Substitutions in a nanobody directed at an aspartate aminotransferase family protein

The target is an aspartate aminotransferase family protein from Actinomycetota, and the sequence used here may be a single domain of it. The binder is a nanobody of 114 residues.

Target sequence: MEQTLAVAAGAEEAIGRLDYVEMVRPRQLSVVTFRRIGWTPQEYQEWSESLLRAHFAFVTPTRHGEETVARFAIVNPRTTREDIVAILETMA

Starting nanobody: QVQLVESGGGLVQAGGSLRLSCAASGSSLSRYIMGWYRQAPGKQRELVAAINIHGSTNYADSVKGRFTLSRDNAKNTVYLQMNSLKPEDTAVYYCNVFRRREYWGQGTQVTVSS

Predicted starting complex, target first:
């Protein structure tokens, strides 16, 4: 709810501080769409599967036009900013 | 880039303990998601325990309370302390690390006799 929007705003801020990721478009409520600079669709897929296998996150790559990009949809009120930062660090 | 060496496996009687080690070279593990997986004959590889860079851990329900995952960043090593071992814990145990891509160890056999 408001906490999920605050976490999403924090995710947008964290992405802005990192040099290997960037926002694809401005945040839309709790949905954060961003890219890992230079990744192929296969790299997104391997990343997504590794997080799922370790039970750390369920993050599914999505399409933005013809590009594969990453998306956080922060709807679980238990998701923390630390969870988001940890996920972003796996992409470095 | 990253090479992983597992050790500590072996034969142990039920109720016993083993400590598995996974030492890394080529990169510091402090920025990796790390874990142990196991595969028994005829079964799919399954998560045993994983730890993220902030120390949050996940354990399979079947090992909770018996196994403890820890990390020693100074030695670039992750450990799996396995207590109260059961015959159903018999498997090849694999170390896995992930940052951007996965790296797997060669596996170490753990055999628990009844």

The site is mostly helical and draws on two stretches of the target, W39 to F56 and E82 to A92, both mixing hydrophobic and charged residues. Numbering runs sequentially along each chain and follows no antibody scheme. All structures and binding effects below, however plausible, are computed and not measured.

The first variant carries F98S, in the nanobody's CDR3 loop. With it in place, predicted binding falls. Neither this variant nor the starting design can be placed reliably on the target, so contacts cannot explain the difference. F98 stays.

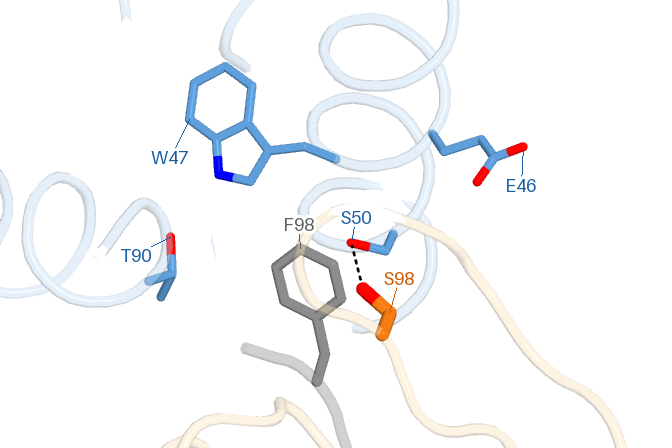
F98S is shown with target E46, W47, S50 and T90, with the old side chain gray, the new one orange and target residues blue, as in every close-up. Here and below, any dashes link polar atoms that lie close in one sampled model; the discussion ignores those that don't recur across predictions.

Relative to the starting design, N52L in CDR2 is predicted to bind better. The nanobody now takes a defined position, with the leucine against target F56, D83 and A86. A hydrophobic side chain probably suits the aromatic ring and methyl group there better than a polar amide does. N52L is carried forward.

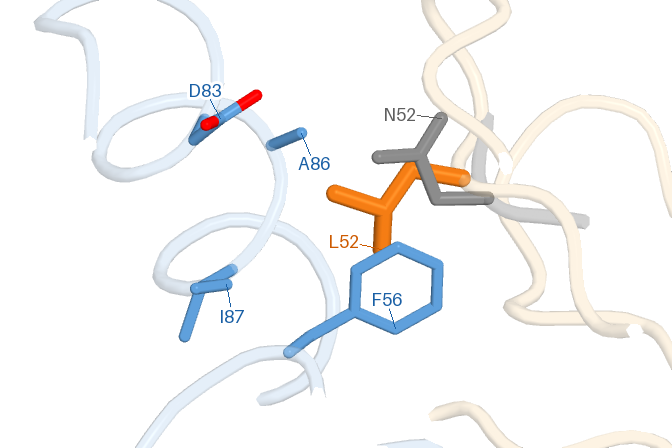
N52L is shown with target F56, D83, A86 and I87.

Once L52F is in the sequence, expected affinity is far lower. Where leucine rested on target F56, D83 and A86, phenylalanine yields no dependable arrangement. Both are hydrophobic, which suggests that size and shape matter too. Leucine stays.

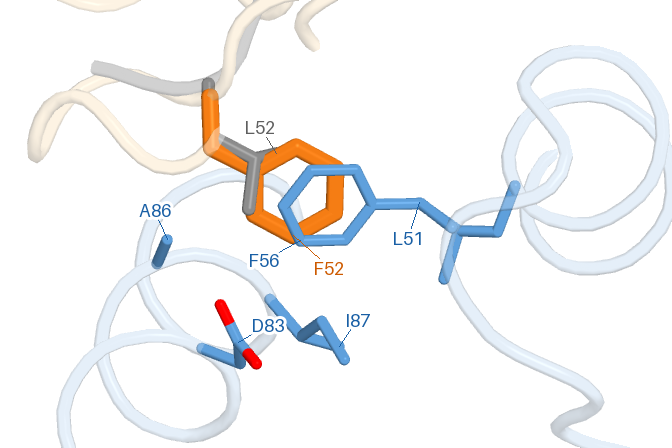
L52F is shown with target L51, F56, D83, A86 and I87.

With I51L in CDR2, modelled binding stays about level. Neither side chain touches the target consistently. Nearby, the backbone of binder S56 gains a hydrogen bond to target D83, while binder I53 and H54 lose packing against that helix. These shifts may offset each other, and I51 is kept.

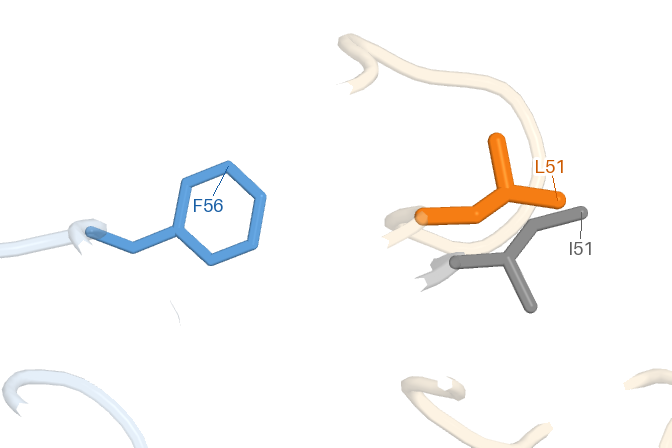
I51L is shown with target F56.

Relative to the best design so far, H54S in CDR2 is predicted to bind better. Histidine lies against target E82, D83 and A86 and hydrogen bonds to D83. Serine keeps that bond and the E82 contact, so the ring seems dispensable. Binder R100 also gains a hydrogen bond to the backbone of target A92, though the contacts leave the cause of the improvement uncertain. H54S joins N52L.

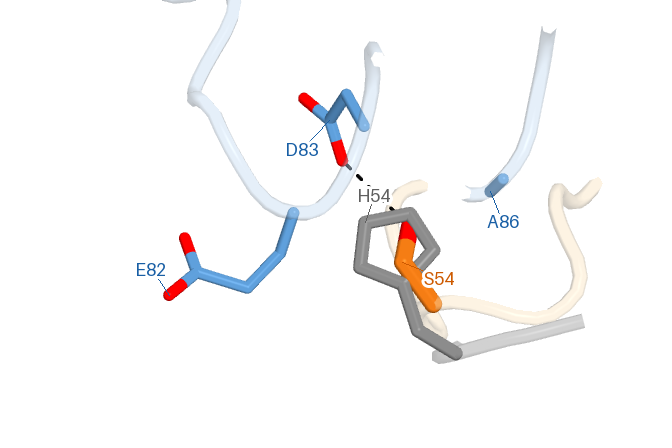
H54S is shown with target E82, D83 and A86.

Once N58I is in CDR2, computed affinity is far lower. Asparagine hydrogen bonds to the backbone of target A54 and H55 while resting against H55 and F56. Isoleucine's side chain cannot make such bonds, which may be why the variant has no reliable placement. N58 stays.

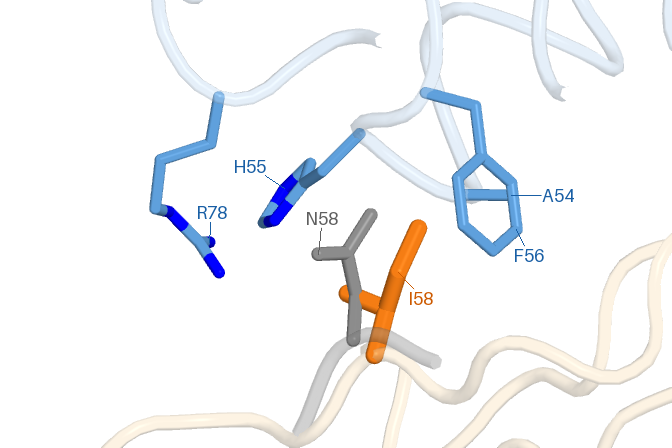
The N58I variant is laid onto the earlier design's pose, beside target A54, H55, F56 and R78.

With N58A in place, predicted binding falls sharply, and the complex is again poorly defined. Alanine is too small for crowding to be a likely cause. Like isoleucine, it lacks the amide that bonds to the target backbone at A54 and H55, which points to that group as the important feature. N58 is retained.

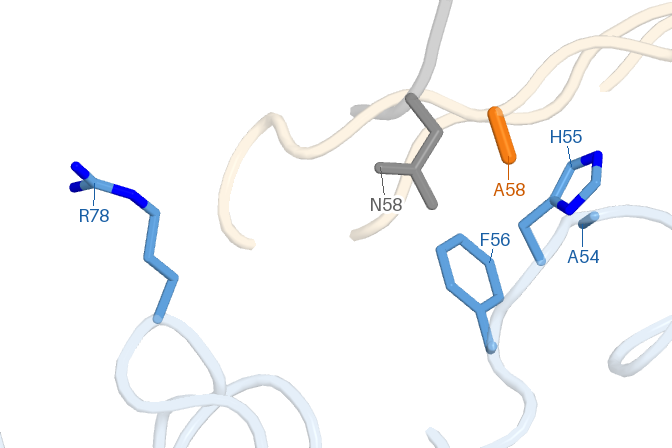
N58A is shown with target A54, H55, F56 and R78.

Relative to the best design so far, L52T is expected to bind far worse. Leucine at this stage touches target F56, D83, A86 and I87, whereas threonine gives no settled binding mode. Shorter and partly polar, it probably cannot cover this largely hydrophobic patch. L52 stays.

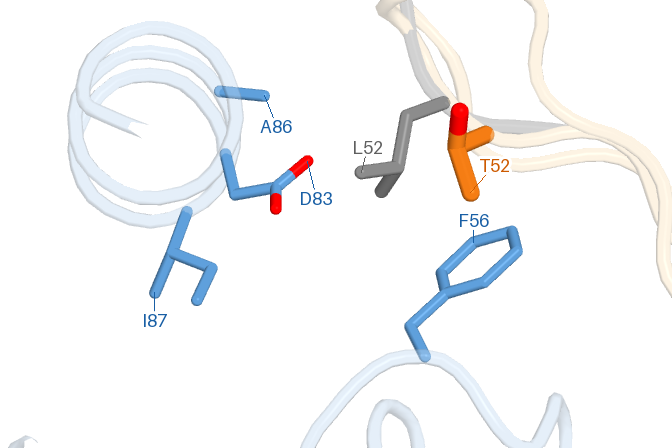
L52T is shown with target F56, D83, A86 and I87.

Once I53S is in CDR2, predicted affinity is higher. Isoleucine leans on target A86 and E89, while serine hydrogen bonds to E89, and a hydroxyl is plausibly the better partner for that carboxylate. Among other shifts, binder R31 loses its salt bridge to E89, binder Y32 meets target T90, and binder F98 trades target T90 for W39. I53S is carried forward.

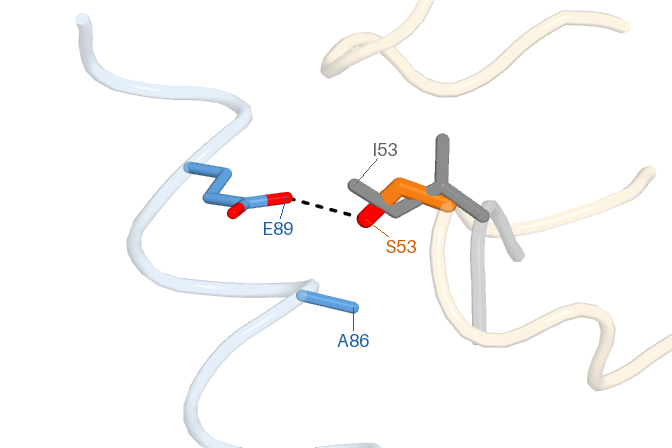
I53S is shown with target A86 and E89.

With L52F/N58I in place, modelled binding falls steeply. The pair removes both the leucine on the target's F56 patch and the amide bonded to its backbone, and no trustworthy complex emerges. Each substitution was damaging alone, and neither rescues the other. Both are discarded.

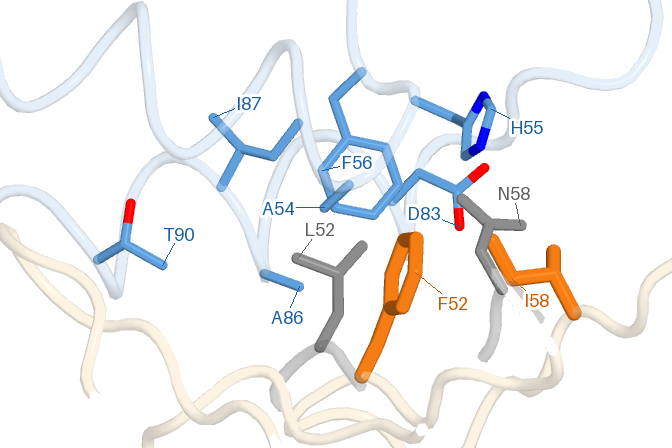
L52F/N58I is shown with target A54, H55, F56, D83, A86, I87 and T90.

Relative to the best design so far, L52R is predicted to bind far worse. Arginine could in principle pair with target D83, but the nanobody loses its defined position. Leucine's other target partners, F56, A86 and I87, are nonpolar and probably accommodate a long, charged side chain poorly. L52 stays.

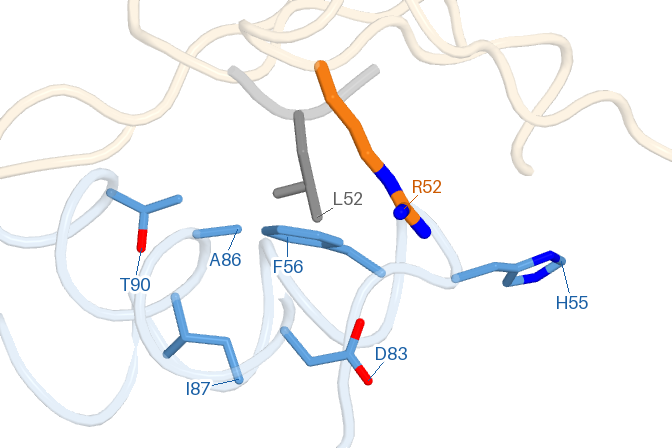
L52R is shown with target H55, F56, D83, A86, I87 and T90.

Once S53T/R100N is in the sequence, expected affinity is about unchanged. In CDR2, serine's hydrogen bond to target E89 gives way to a glancing contact with A86 and E89. In CDR3, arginine has a salt bridge to target E43 but sits near the like charge of target R36. Asparagine instead hydrogen bonds to target W39 and the A92 backbone, and its own backbone bonds to that of target T90. Gains and losses may cancel, and the pair is not adopted.

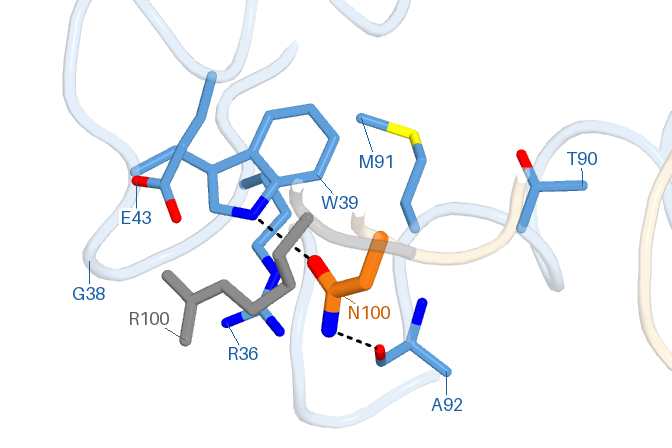
R100N is shown with target R36, G38, W39, E43, T90, M91 and A92.

With R31V in CDR1, predicted binding stays roughly level. Arginine only grazes the target, at residues including E89 and T90, and valine makes no lasting contact. Other contacts rearrange without a clear net effect. The position appears peripheral, and R31 is kept.

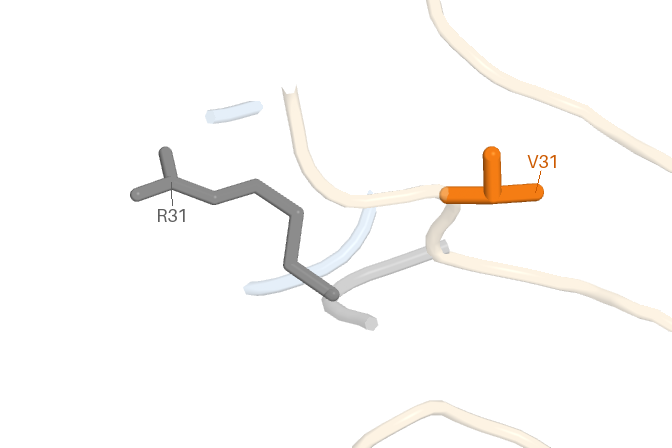
R31V is shown with the old binder laid onto the new pose and no target residue close enough to draw.

Relative to the best design so far, F98W is modelled to bind about the same. Both rings lie against target W39, E46, W47 and S50, so the larger one finds no new partner. Elsewhere, binder A50 gains contact with target A54 and binder E102 loses a backbone hydrogen bond to target E46. F98 stays.

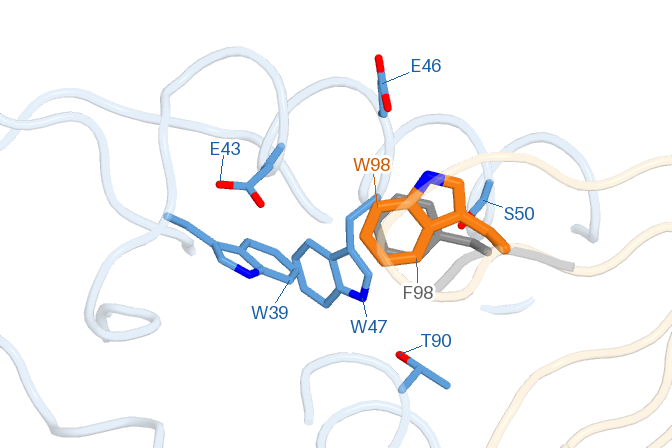
F98W is shown with target W39, E43, E46, W47, S50 and T90.

Once S54H restores the original histidine, computed affinity is essentially unchanged. The hydrogen bond to target D83 persists, and the ring adds packing on D83 and A86. Serine's earlier advantage does not show here, perhaps because the neighboring binder residue 53 has since changed. S54 is retained.

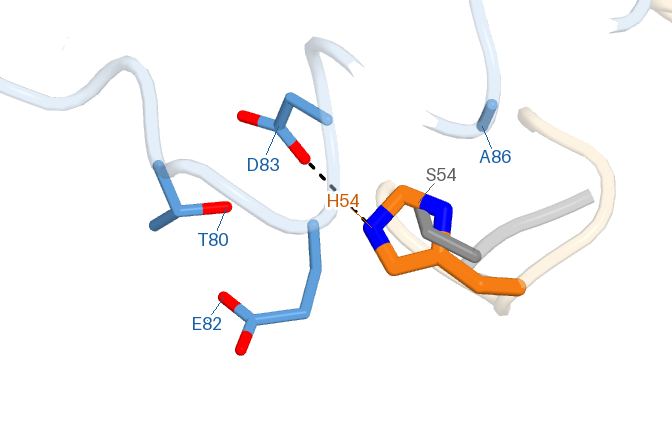
S54H is shown with target T80, E82, D83 and A86.

With F98V in place, predicted binding holds about level. Valine keeps the contact with target S50 but loses W39, E46 and W47. Meanwhile binder I33 reaches target L51 and binder N96 hydrogen bonds to target R53, which may compensate. An aromatic ring seems unnecessary here, although F98 remains in the design.

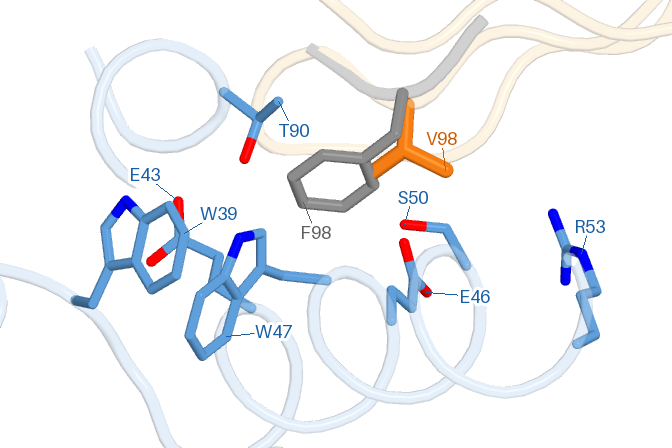
F98V is shown with target W39, E43, E46, W47, S50, R53 and T90.

Relative to the best design so far, I33L/R100G is predicted to bind better. In CDR1, isoleucine touches target F56 and T90, while leucine spreads over S50, L51, A54 and F56. In CDR3, glycine gives up the salt bridge to target E43, removes the charge near target R36, and forms a main-chain hydrogen bond with the backbone of target T90. Binder R99 also gains a bond to the backbone of target E89.

Better hydrophobic packing and a closer CDR3 backbone could both contribute. The same backbone bonds appeared with S53T/R100N without a net gain, however, and neither new substitution is tested alone, so the credit belongs to the pair. Both are carried forward.

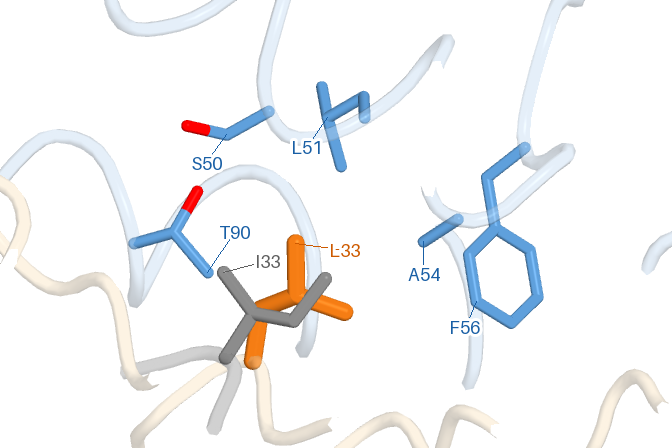
I33L is shown with target S50, L51, A54, F56 and T90.

Once S28D is in CDR1, expected affinity is about unchanged. Neither serine nor aspartate holds a contact with the target, so the added charge probably lies outside the interface. Binder E102 loses its packing against target E46 at no evident cost. S28 stays.

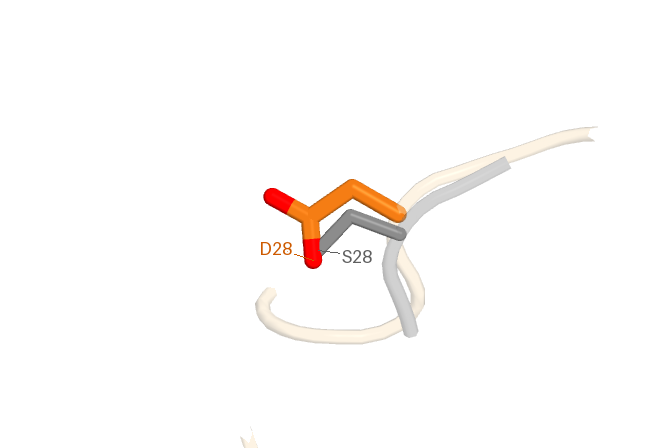
S28D is shown with no target residue near enough to draw.

With R31L in place, modelled binding stays about level. Arginine and leucine both rest against target E89, suggesting, as valine did, that a positive charge here adds little. R31 is kept.

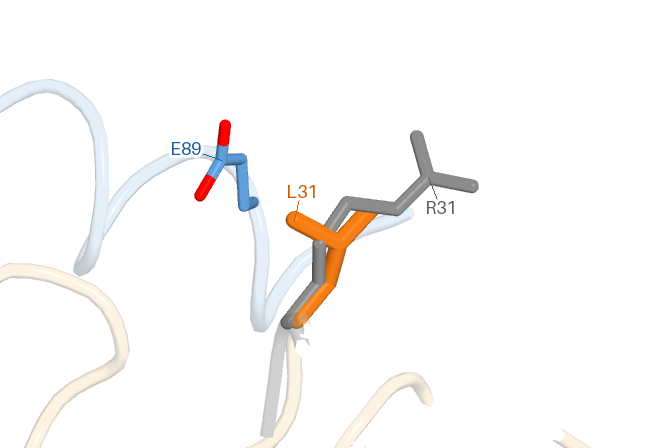
R31L is shown with target E89.

The best design overall is I33L/N52L/I53S/H54S/R100G. It is predicted to bind far better than the starting nanobody, and its interface is modelled with confidence.

Final nanobody: QVQLVESGGGLVQAGGSLRLSCAASGSSLSRYLMGWYRQAPGKQRELVAAILSSGSTNYADSVKGRFTLSRDNAKNTVYLQMNSLKPEDTAVYYCNVFRGREYWGQGTQVTVSS

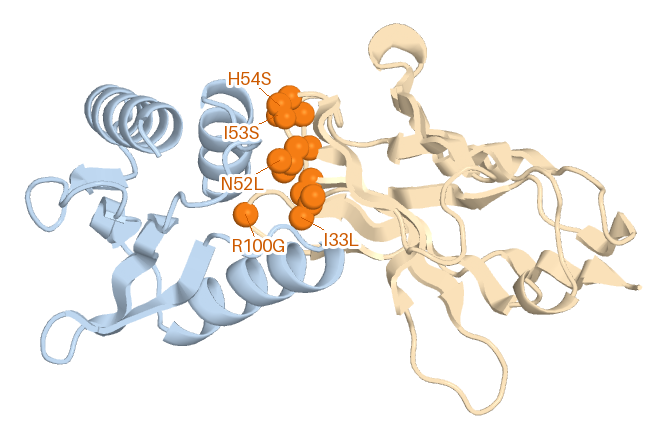
The final complex is shown with the target pale blue, the binder pale orange and the side chains that differ from the start as orange spheres.

For this target, the predictions favor a binder anchored by CDR2 positions 52 and 58. Position 52 calls for leucine, a medium-sized aliphatic side chain, against target F56, D83, A86 and I87. The polar asparagine and threonine, the bulky phenylalanine and the charged arginine are best avoided there. Position 58 calls for asparagine, which can hydrogen bond to the target backbone at A54 and H55, and neither nonpolar replacement is tolerated.

Around these anchors, the predictions favor hydrogen bond donors facing the target's acidic helix: serine at binder position 53 for target E89, and serine or, in the later background, histidine at 54 for target D83. They also favor leucine at 33, over target L51, A54 and F56, in combination with glycine at 100, beside the backbone of target T90. Binder position 98 accepts hydrophobic side chains from valine to tryptophan, while serine, tried only in the starting design, does worse. The substitutions tried at binder positions 28, 31 and 51 make little predicted difference.